# Substitutions in a minibinder against a bacterial thioredoxin family protein

A proline sits within a helix of this target, a thioredoxin family protein from a Betaproteobacteria bacterium, offering a small nonpolar ring to a partner. Here that partner is a 66-residue minibinder, which faces the helix mainly with its beta strands.

Target sequence: MSADSRAPLSHVASAAELDALIAAPRPLLLTFTGPKCIICRQLAPMLNVVVQEHGDALASAKVDAEALTDLSERYEIRSLPTTMIIRDGKVADRITGFATAGKLREWIAQHAFS

Starting binder: DNYMEFVAQLPFKKDGDIYDLYTFFKKNGKLYAYRMIFDDDDYKIYKLKVTEKEMKKLIELSKKLN

Structure prediction before any mutation:
Amino acid sequence: MSADSRAPLSHVASAAELDALIAAPRPLLLTFTGPKCIICRQLAPMLNVVVQEHGDALASAKVDAEALTDLSERYEIRSLPTTMIIRDGKVADRITGFATAGKLREWIAQHAFS
Amino acid sequence: DNYMEFVAQLPFKKDGDIYDLYTFFKKNGKLYAYRMIFDDDDYKIYKLKVTEKEMKKLIELSKKLN
Repeated sequence: MSADSRAPLSHVASAAELDALIAAPRPLLLTFTGPKCIICRQLAPMLNVVVQEHGDALASAKVDAEALTDLSERYEIRSLPTTMIIRDGKVADRITGFATAGKLREWIAQHAFS
Repeated sequence: DNYMEFVAQLPFKKDGDIYDLYTFFKKNGKLYAYRMIFDDDDYKIYKLKVTEKEMKKLIELSKKLN
């Protein structure tokens, strides 16, 4: 069964939901966003392309940094967007700002699967 | 003050990659777009004042090109 990988990343509703995603045995691509963040809007289709390419091998989600301030503080989010790969319960790497789909592919291969 | 309302977004794709991306928003009742043009790992970005008619033309073009 293939998921519709054109769907936008799902919002995390709580820290508990995020903890469950982190506990799962696959890597997680997590992005912190905000409703007024234009760069976040520009990044989203880049993320959608690369997440689609990985199917079920890569979990993905987004956090509204202004709605879930406990998570923003926990991960020391200082600018939006901030995107991270979480693997084996730990943040493997993070980037801030815009990135192309090409850069994201390279980054995901390096930190989620190698 | 710096309120920007998201209106629409149109990616133009070839072989699964986005080569052109329009993000439309309104600020102070006026319609604008950020247009991003991609070349491999590089991009250029332009902020455009646009009309509703121009946006609708781009929407129709997006449907034809996917």

Every structure and effect described here comes from computational prediction, and none has been measured. Each trial alters the reference, meaning the best design so far. Substituted residues always belong to the binder, and target residues are labelled as such.

## Trial 1: Asp40 to Leu

Asp40, in a loop, only grazes target Thr100. Replacing it with leucine is predicted to be strongly deleterious.

Leu40 meets target Ala101, Gly102 and Arg105 and forms backbone hydrogen bonds with Thr100 and Gly102. However, the binder shifts, and its Met4 leaves target Ile38. The local gains may come at the expense of the overall fit.

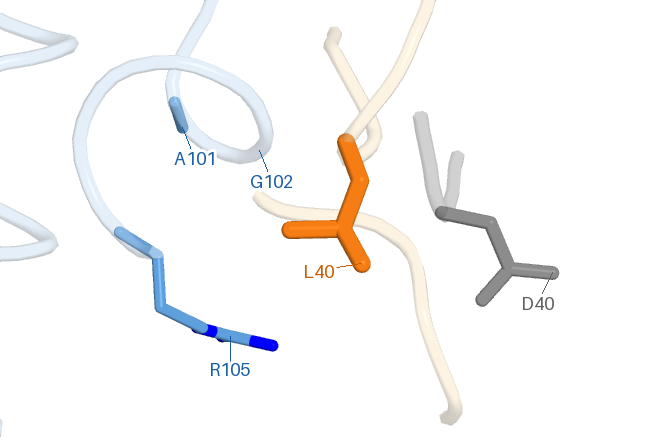
Asp40 to Leu near target Ala101, Gly102 and Arg105, with the old binder laid onto the new pose (old side chain gray, new orange, target residues blue). Dashes in these pictures mark polar contacts in a single prediction; the description keeps to bonds found in a majority of the models.

## Trial 2: Asp17 to Phe, Ile18 to Met, Asp41 to Glu

On strand 2, Asp17 forms a salt bridge with target Arg105, close to the like-charged Glu53, while Ile18 covers target Pro45, Met46 and Val49. Loop residue Asp41 rests against target Lys103, near Glu106. Predicted affinity is much lower with these substitutions.

Phe17 has no lasting contact, and Met18 keeps only Met46. Glu41 gains a salt bridge to Lys103, which apparently cannot offset the lost charge pair and nonpolar coverage.

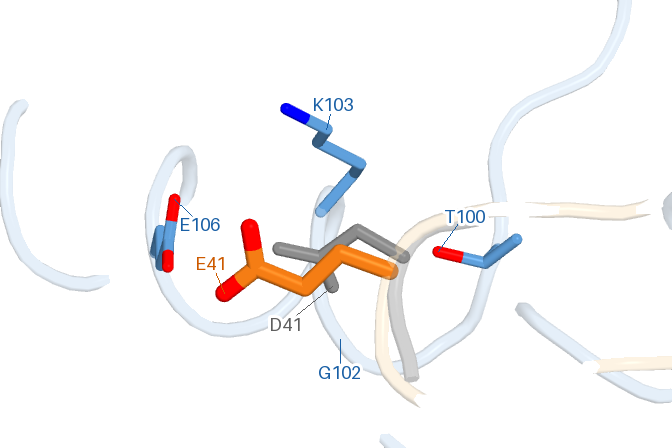
Asp41 to Glu, with target Thr100, Gly102, Lys103 and Glu106.

## Trial 3: Pro11 to Val

Pro11, on strand 1, makes no consistent contact with the target. Valine here is predicted to be beneficial, and the variant becomes the reference.

Val11 reaches target Pro45. Binder Leu21 also picks up target Gln42, and Asp41 picks up Gly102. Valine favors beta structure and restores the backbone NH that proline lacks, so it may steady the strand as well as add nonpolar contact.

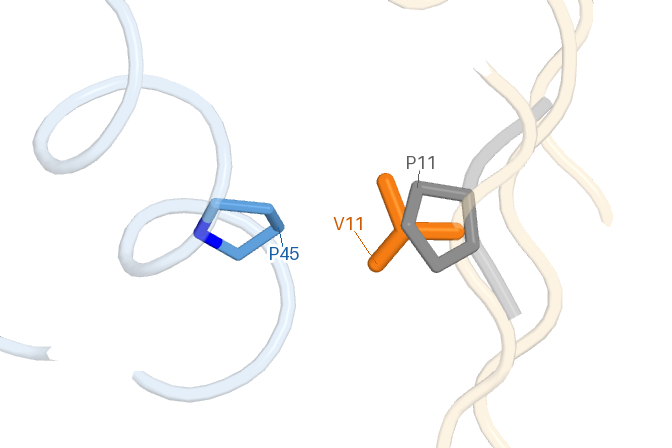
Pro11 to Val beside target Pro45.

## Trial 4: Gln9 to Val, Met36 to Phe, Lys49 to Ser

Gln9, on strand 1, hydrogen-bonds to the backbone of target Arg41 and touches Pro45. Met36, on strand 3, lies against target Gln42 and Phe98, whereas Lys49, on strand 4, has no regular partner. The combination is predicted to be strongly deleterious.

Val9 cannot make the side-chain hydrogen bond and only brushes Pro45. Phe36 keeps both neighbors, and Ser49 stays uninvolved. The missing bond is a plausible cause, though the effects cannot be separated.

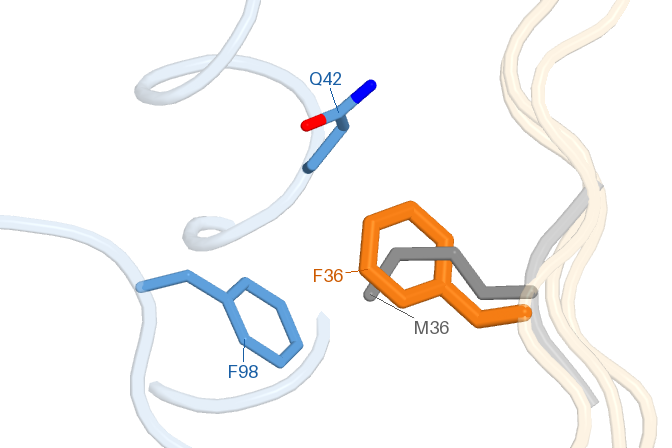
Met36 to Phe, with target Gln42 and Phe98.

## Trial 5: Met4 to Lys, Leu21 to Met, Ile45 to Gln

Loop residue Met4 touches target Ile38. Leu21, on strand 2, contacts target Gln42 and Pro45, and Ile45, on strand 4, just reaches Gln42. Predicted affinity is higher, and all three substitutions pass into the reference.

Lys4 still meets Ile38, presumably through its aliphatic stem. Flexible Met21 adds target Met46 to its partners, and Gln45 hydrogen-bonds to Gln42. Either new contact could help, but no substitution can be credited individually.

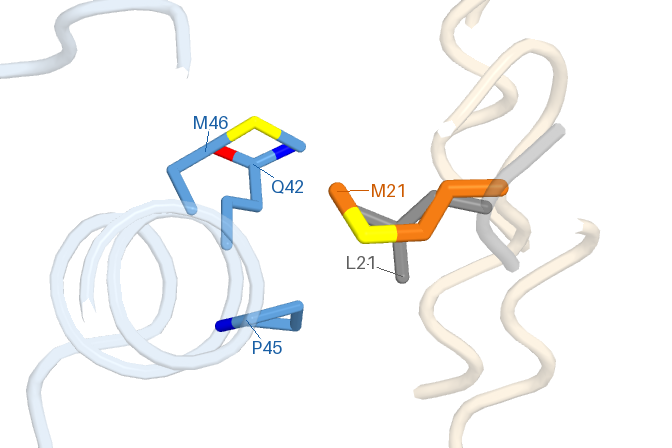
Leu21 to Met among target Gln42, Pro45 and Met46.

## Trial 6: Phe6 to Asp

Phe6, on strand 1, leans on target Arg41. Aspartate in its place is predicted to be deleterious.

Despite its complementary charge, Asp6 hardly reaches the arginine. Binder Glu5 now touches Arg41, but Lys4 loses target Ile38. A broad ring probably covers the long arginine side chain better than a short carboxylate does.

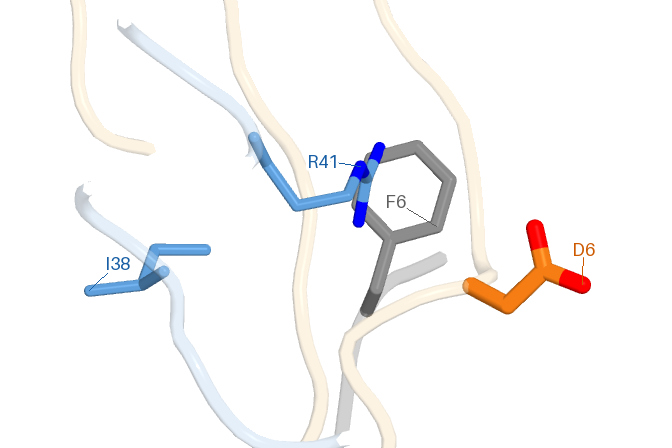
Phe6 to Asp, with target Ile38 and Arg41.

## Trial 7: Ile18 to Leu, Thr23 to Leu, Met36 to Val

Ile18 spans target Pro45, Met46 and Val49, and Met36 bridges Gln42 and Phe98. Thr23, on strand 2, skims target Ile38, Arg41 and Gln42. Together the substitutions give much lower predicted affinity.

The variant cannot be placed reliably on the target, so its contacts offer no explanation. All three new side chains are hydrophobic, which suggests that shape matters too.

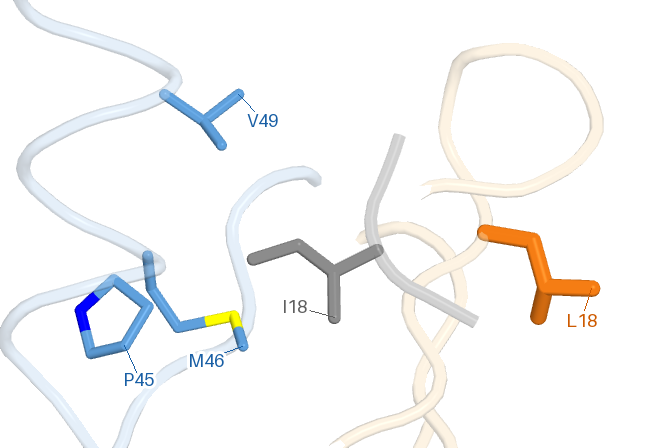
Ile18 to Leu by target Pro45, Met46 and Val49, with the variant laid onto the earlier design's pose.

## Trial 8: Phe38 to Met

Phe38, on strand 3, touches target Met46, Phe98 and Thr100. The change to methionine is predicted to be neutral, so the reference keeps phenylalanine.

Met38 retains only Met46, while binder Asp40 gains backbone hydrogen bonds with target Thr100, Gly102 and Lys103. These may compensate for the lost packing.

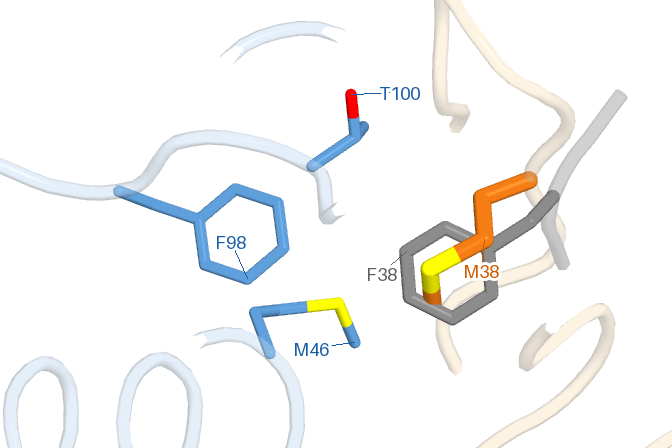
Phe38 to Met, with target Met46, Phe98 and Thr100.

## Trial 9: Phe6 to Tyr, Gln9 to Leu, Gln45 to Phe

Phe6 lies along target Arg41. Gln9 bonds to that arginine's backbone and touches Pro45, and Gln45 bonds to target Gln42. This set lowers predicted affinity.

Tyr6 keeps Arg41 and Leu9 keeps Pro45, but both glutamine hydrogen bonds disappear, and Phe45 finds no stable partner. Binder Tyr3, Met21 and Met36 each lose a contact too. New hydrogen bonds from Thr23 to target Gln42 and from Asp41 to target Thr100 seem insufficient to compensate.

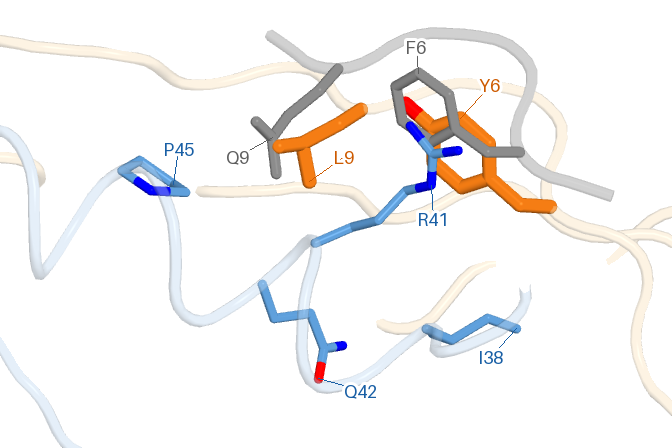
Gln9 to Leu and Phe6 to Tyr, with target Ile38, Arg41, Gln42 and Pro45.

## Trial 10: Val11 to Ile, Tyr34 to Glu, Asp41 to Gly

Val11 meets target Pro45, Tyr34 on strand 3 meets Ile38, and Asp41 sits against Gly102 and Lys103, near Glu106. The substitutions are jointly predicted to be deleterious.

Ile11 keeps Pro45, but Gly41 is left with only glancing contacts. Glu34 trades Ile38 for a hydrogen bond to target Gln42, while binder Gln45 loses its own and Gln9 leaves Pro45. Although Phe6 picks up Ile38, the likely net result is thinner packing.

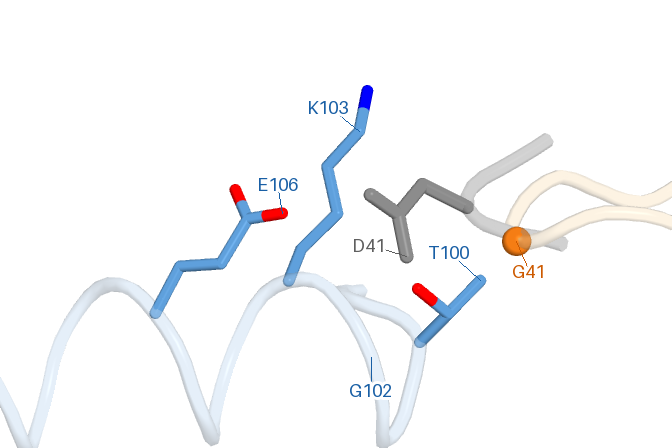
Asp41 to Gly, with target Thr100, Gly102, Lys103 and Glu106.

## Trial 11: Met21 to Phe, Ile37 to Lys, Lys56 to Glu

Met21 contacts target Gln42, Pro45 and Met46. Neither Ile37, on strand 3, nor Lys56, in the binder's helix, engages the target consistently. Predicted affinity falls sharply.

Phe21 keeps Gln42 and Met46 but loses Pro45, perhaps because a rigid ring fits the helix poorly. The other two positions remain out of contact, though they could affect the binder's fold.

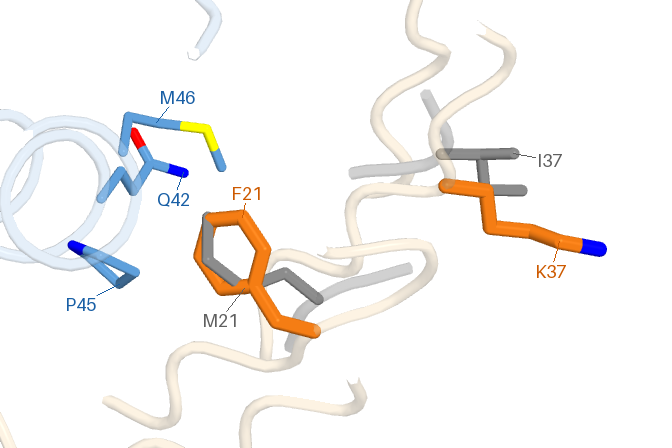
Met21 to Phe and Ile37 to Lys, with target Gln42, Pro45 and Met46.

## Trial 12: Phe25 to Leu

Phe25, on strand 2, makes only slight contact with target Ile38. With leucine here, predicted affinity is lower.

Leu25 engages Ile38 more fully, and binder Asp41 gains a backbone hydrogen bond to target Thr100. Yet Lys4 and Tyr34 both lose Ile38, so the phenylalanine may serve mainly to position its neighbors.

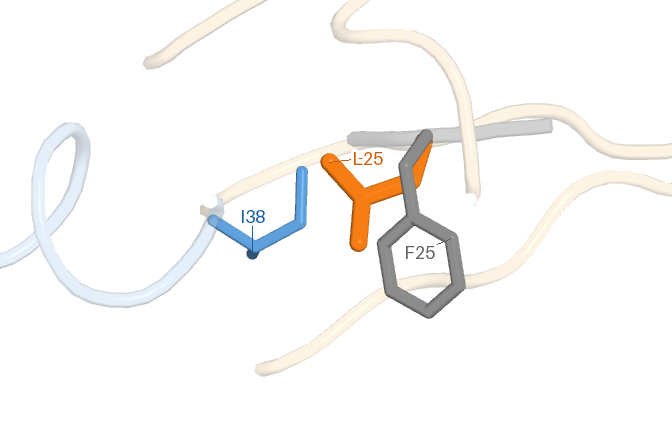
Phe25 to Leu beside target Ile38.

## Trial 13: Met36 to Ile

Met36 extends between target Gln42 and Phe98. Isoleucine is predicted to be deleterious here.

Ile36 holds Phe98 but loses Gln42, which binder Tyr34 now touches. Methionine's long, unbranched chain probably suits this gap. The phenylalanine and valine variants agree with that reading, though both carry other substitutions.

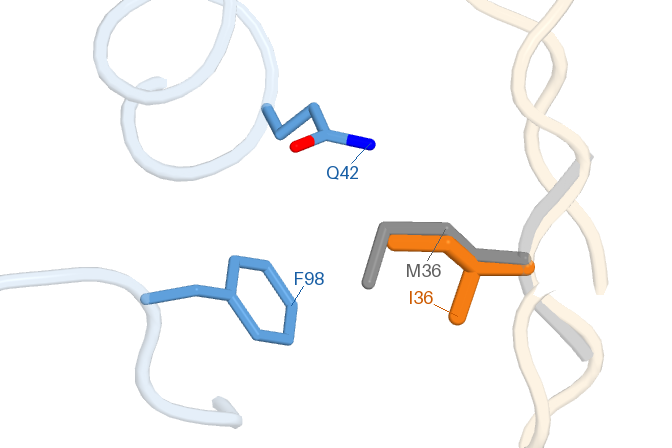
Met36 to Ile, with target Gln42 and Phe98.

## Trial 14: Phe6 to Pro, Ile18 to Pro, Lys27 to Gln

Phe6 contacts target Arg41, and Ile18 contacts Pro45, Met46 and Val49. Lys27, on strand 2, has no persistent partner. The variant has lower predicted affinity than the reference.

Pro6 touches both Ile38 and Arg41, Pro18 loses target Pro45, and Gln27 remains uninvolved. Besides the lost contact, placing prolines in two strands may disturb the sheet's hydrogen bonding.

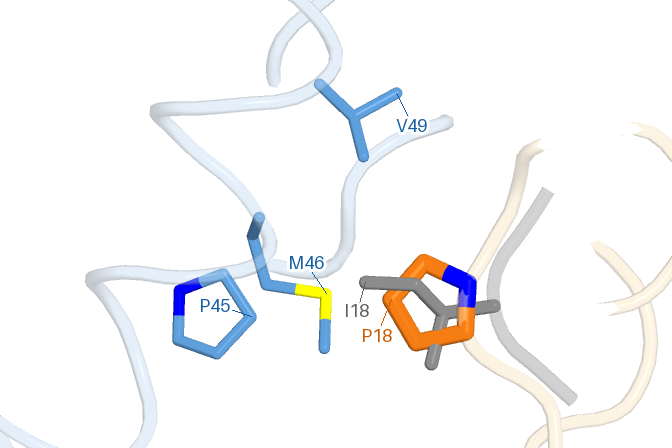
Ile18 to Pro, with target Pro45, Met46 and Val49.

## Trial 15: Lys4 to Trp, Phe6 to Gln, Met36 to Val

Lys4 rests on target Ile38, Phe6 on Arg41, and Met36 on Gln42 and Phe98. Changing all three is predicted to be strongly deleterious.

No trustworthy binding arrangement emerges, leaving the cause uncertain. Val36 also appears in the unplaceable variant of trial 7, which makes it a suspect, but it is never tested alone.

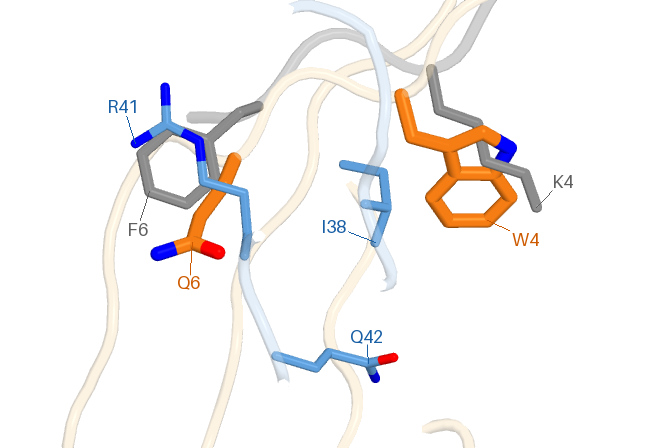
Lys4 to Trp and Phe6 to Gln near target Ile38, Arg41 and Gln42, with the variant laid onto the earlier design's pose.

## Trial 16: Met21 to Tyr

Met21 lies against target Gln42, Pro45 and Met46. Tyrosine brings a large drop in predicted affinity.

Tyr21 keeps Gln42 and Met46 and adds a hydrogen bond to the Gln42 backbone, but like Phe21 it loses Pro45. As the only substitution here, it strengthens the inference that an aromatic ring is the wrong shape for this position.

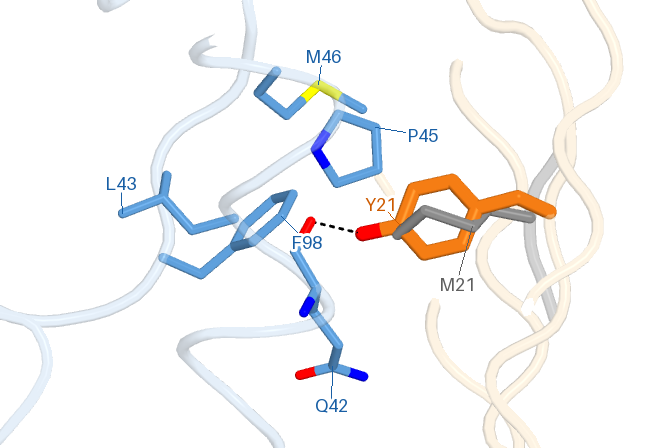
Met21 to Tyr, with target Gln42, Leu43, Pro45, Met46 and Phe98.

## The final design and what the target favors

The best design is the reference from trial 5, carrying Met4 to Lys, Pro11 to Val, Leu21 to Met and Ile45 to Gln. Its predicted affinity is much higher than that of the starting binder, and its interface is modelled with confidence.

Final binder: DNYKEFVAQLVFKKDGDIYDMYTFFKKNGKLYAYRMIFDDDDYKQYKLKVTEKEMKKLIELSKKLN

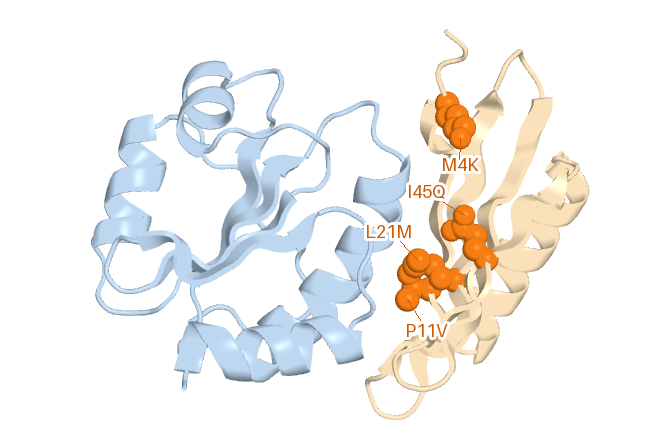
The final complex, with the target pale blue, the binder pale orange and the side chains that differ from the start as orange spheres.

The predictions favor aliphatic side chains around target Pro45, Met46 and Val49: valine at binder position 11, isoleucine at 18 and a flexible, nonaromatic residue such as methionine at 21. They also favor methionine at 36, between target Gln42 and Phe98, and phenylalanine at 6 and 25, near Arg41 and Ile38. Binder Tyr34 covers target Ile38, and Tyr43 and Phe38 cover Phe98 and Thr100, although position 38 tolerates methionine.

The favored polar contacts run from binder Gln9 to the target Arg41 backbone, from Gln45 to target Gln42 and from Asp17 to target Arg105, though their support comes only from combined substitutions.

The predictions argue against aromatic rings at 21, beta-branched residues at 36, aspartate at 6 and leucine at 40. More generally, they disfavor gaining a local contact at the cost of existing ones with target Ile38 or Pro45.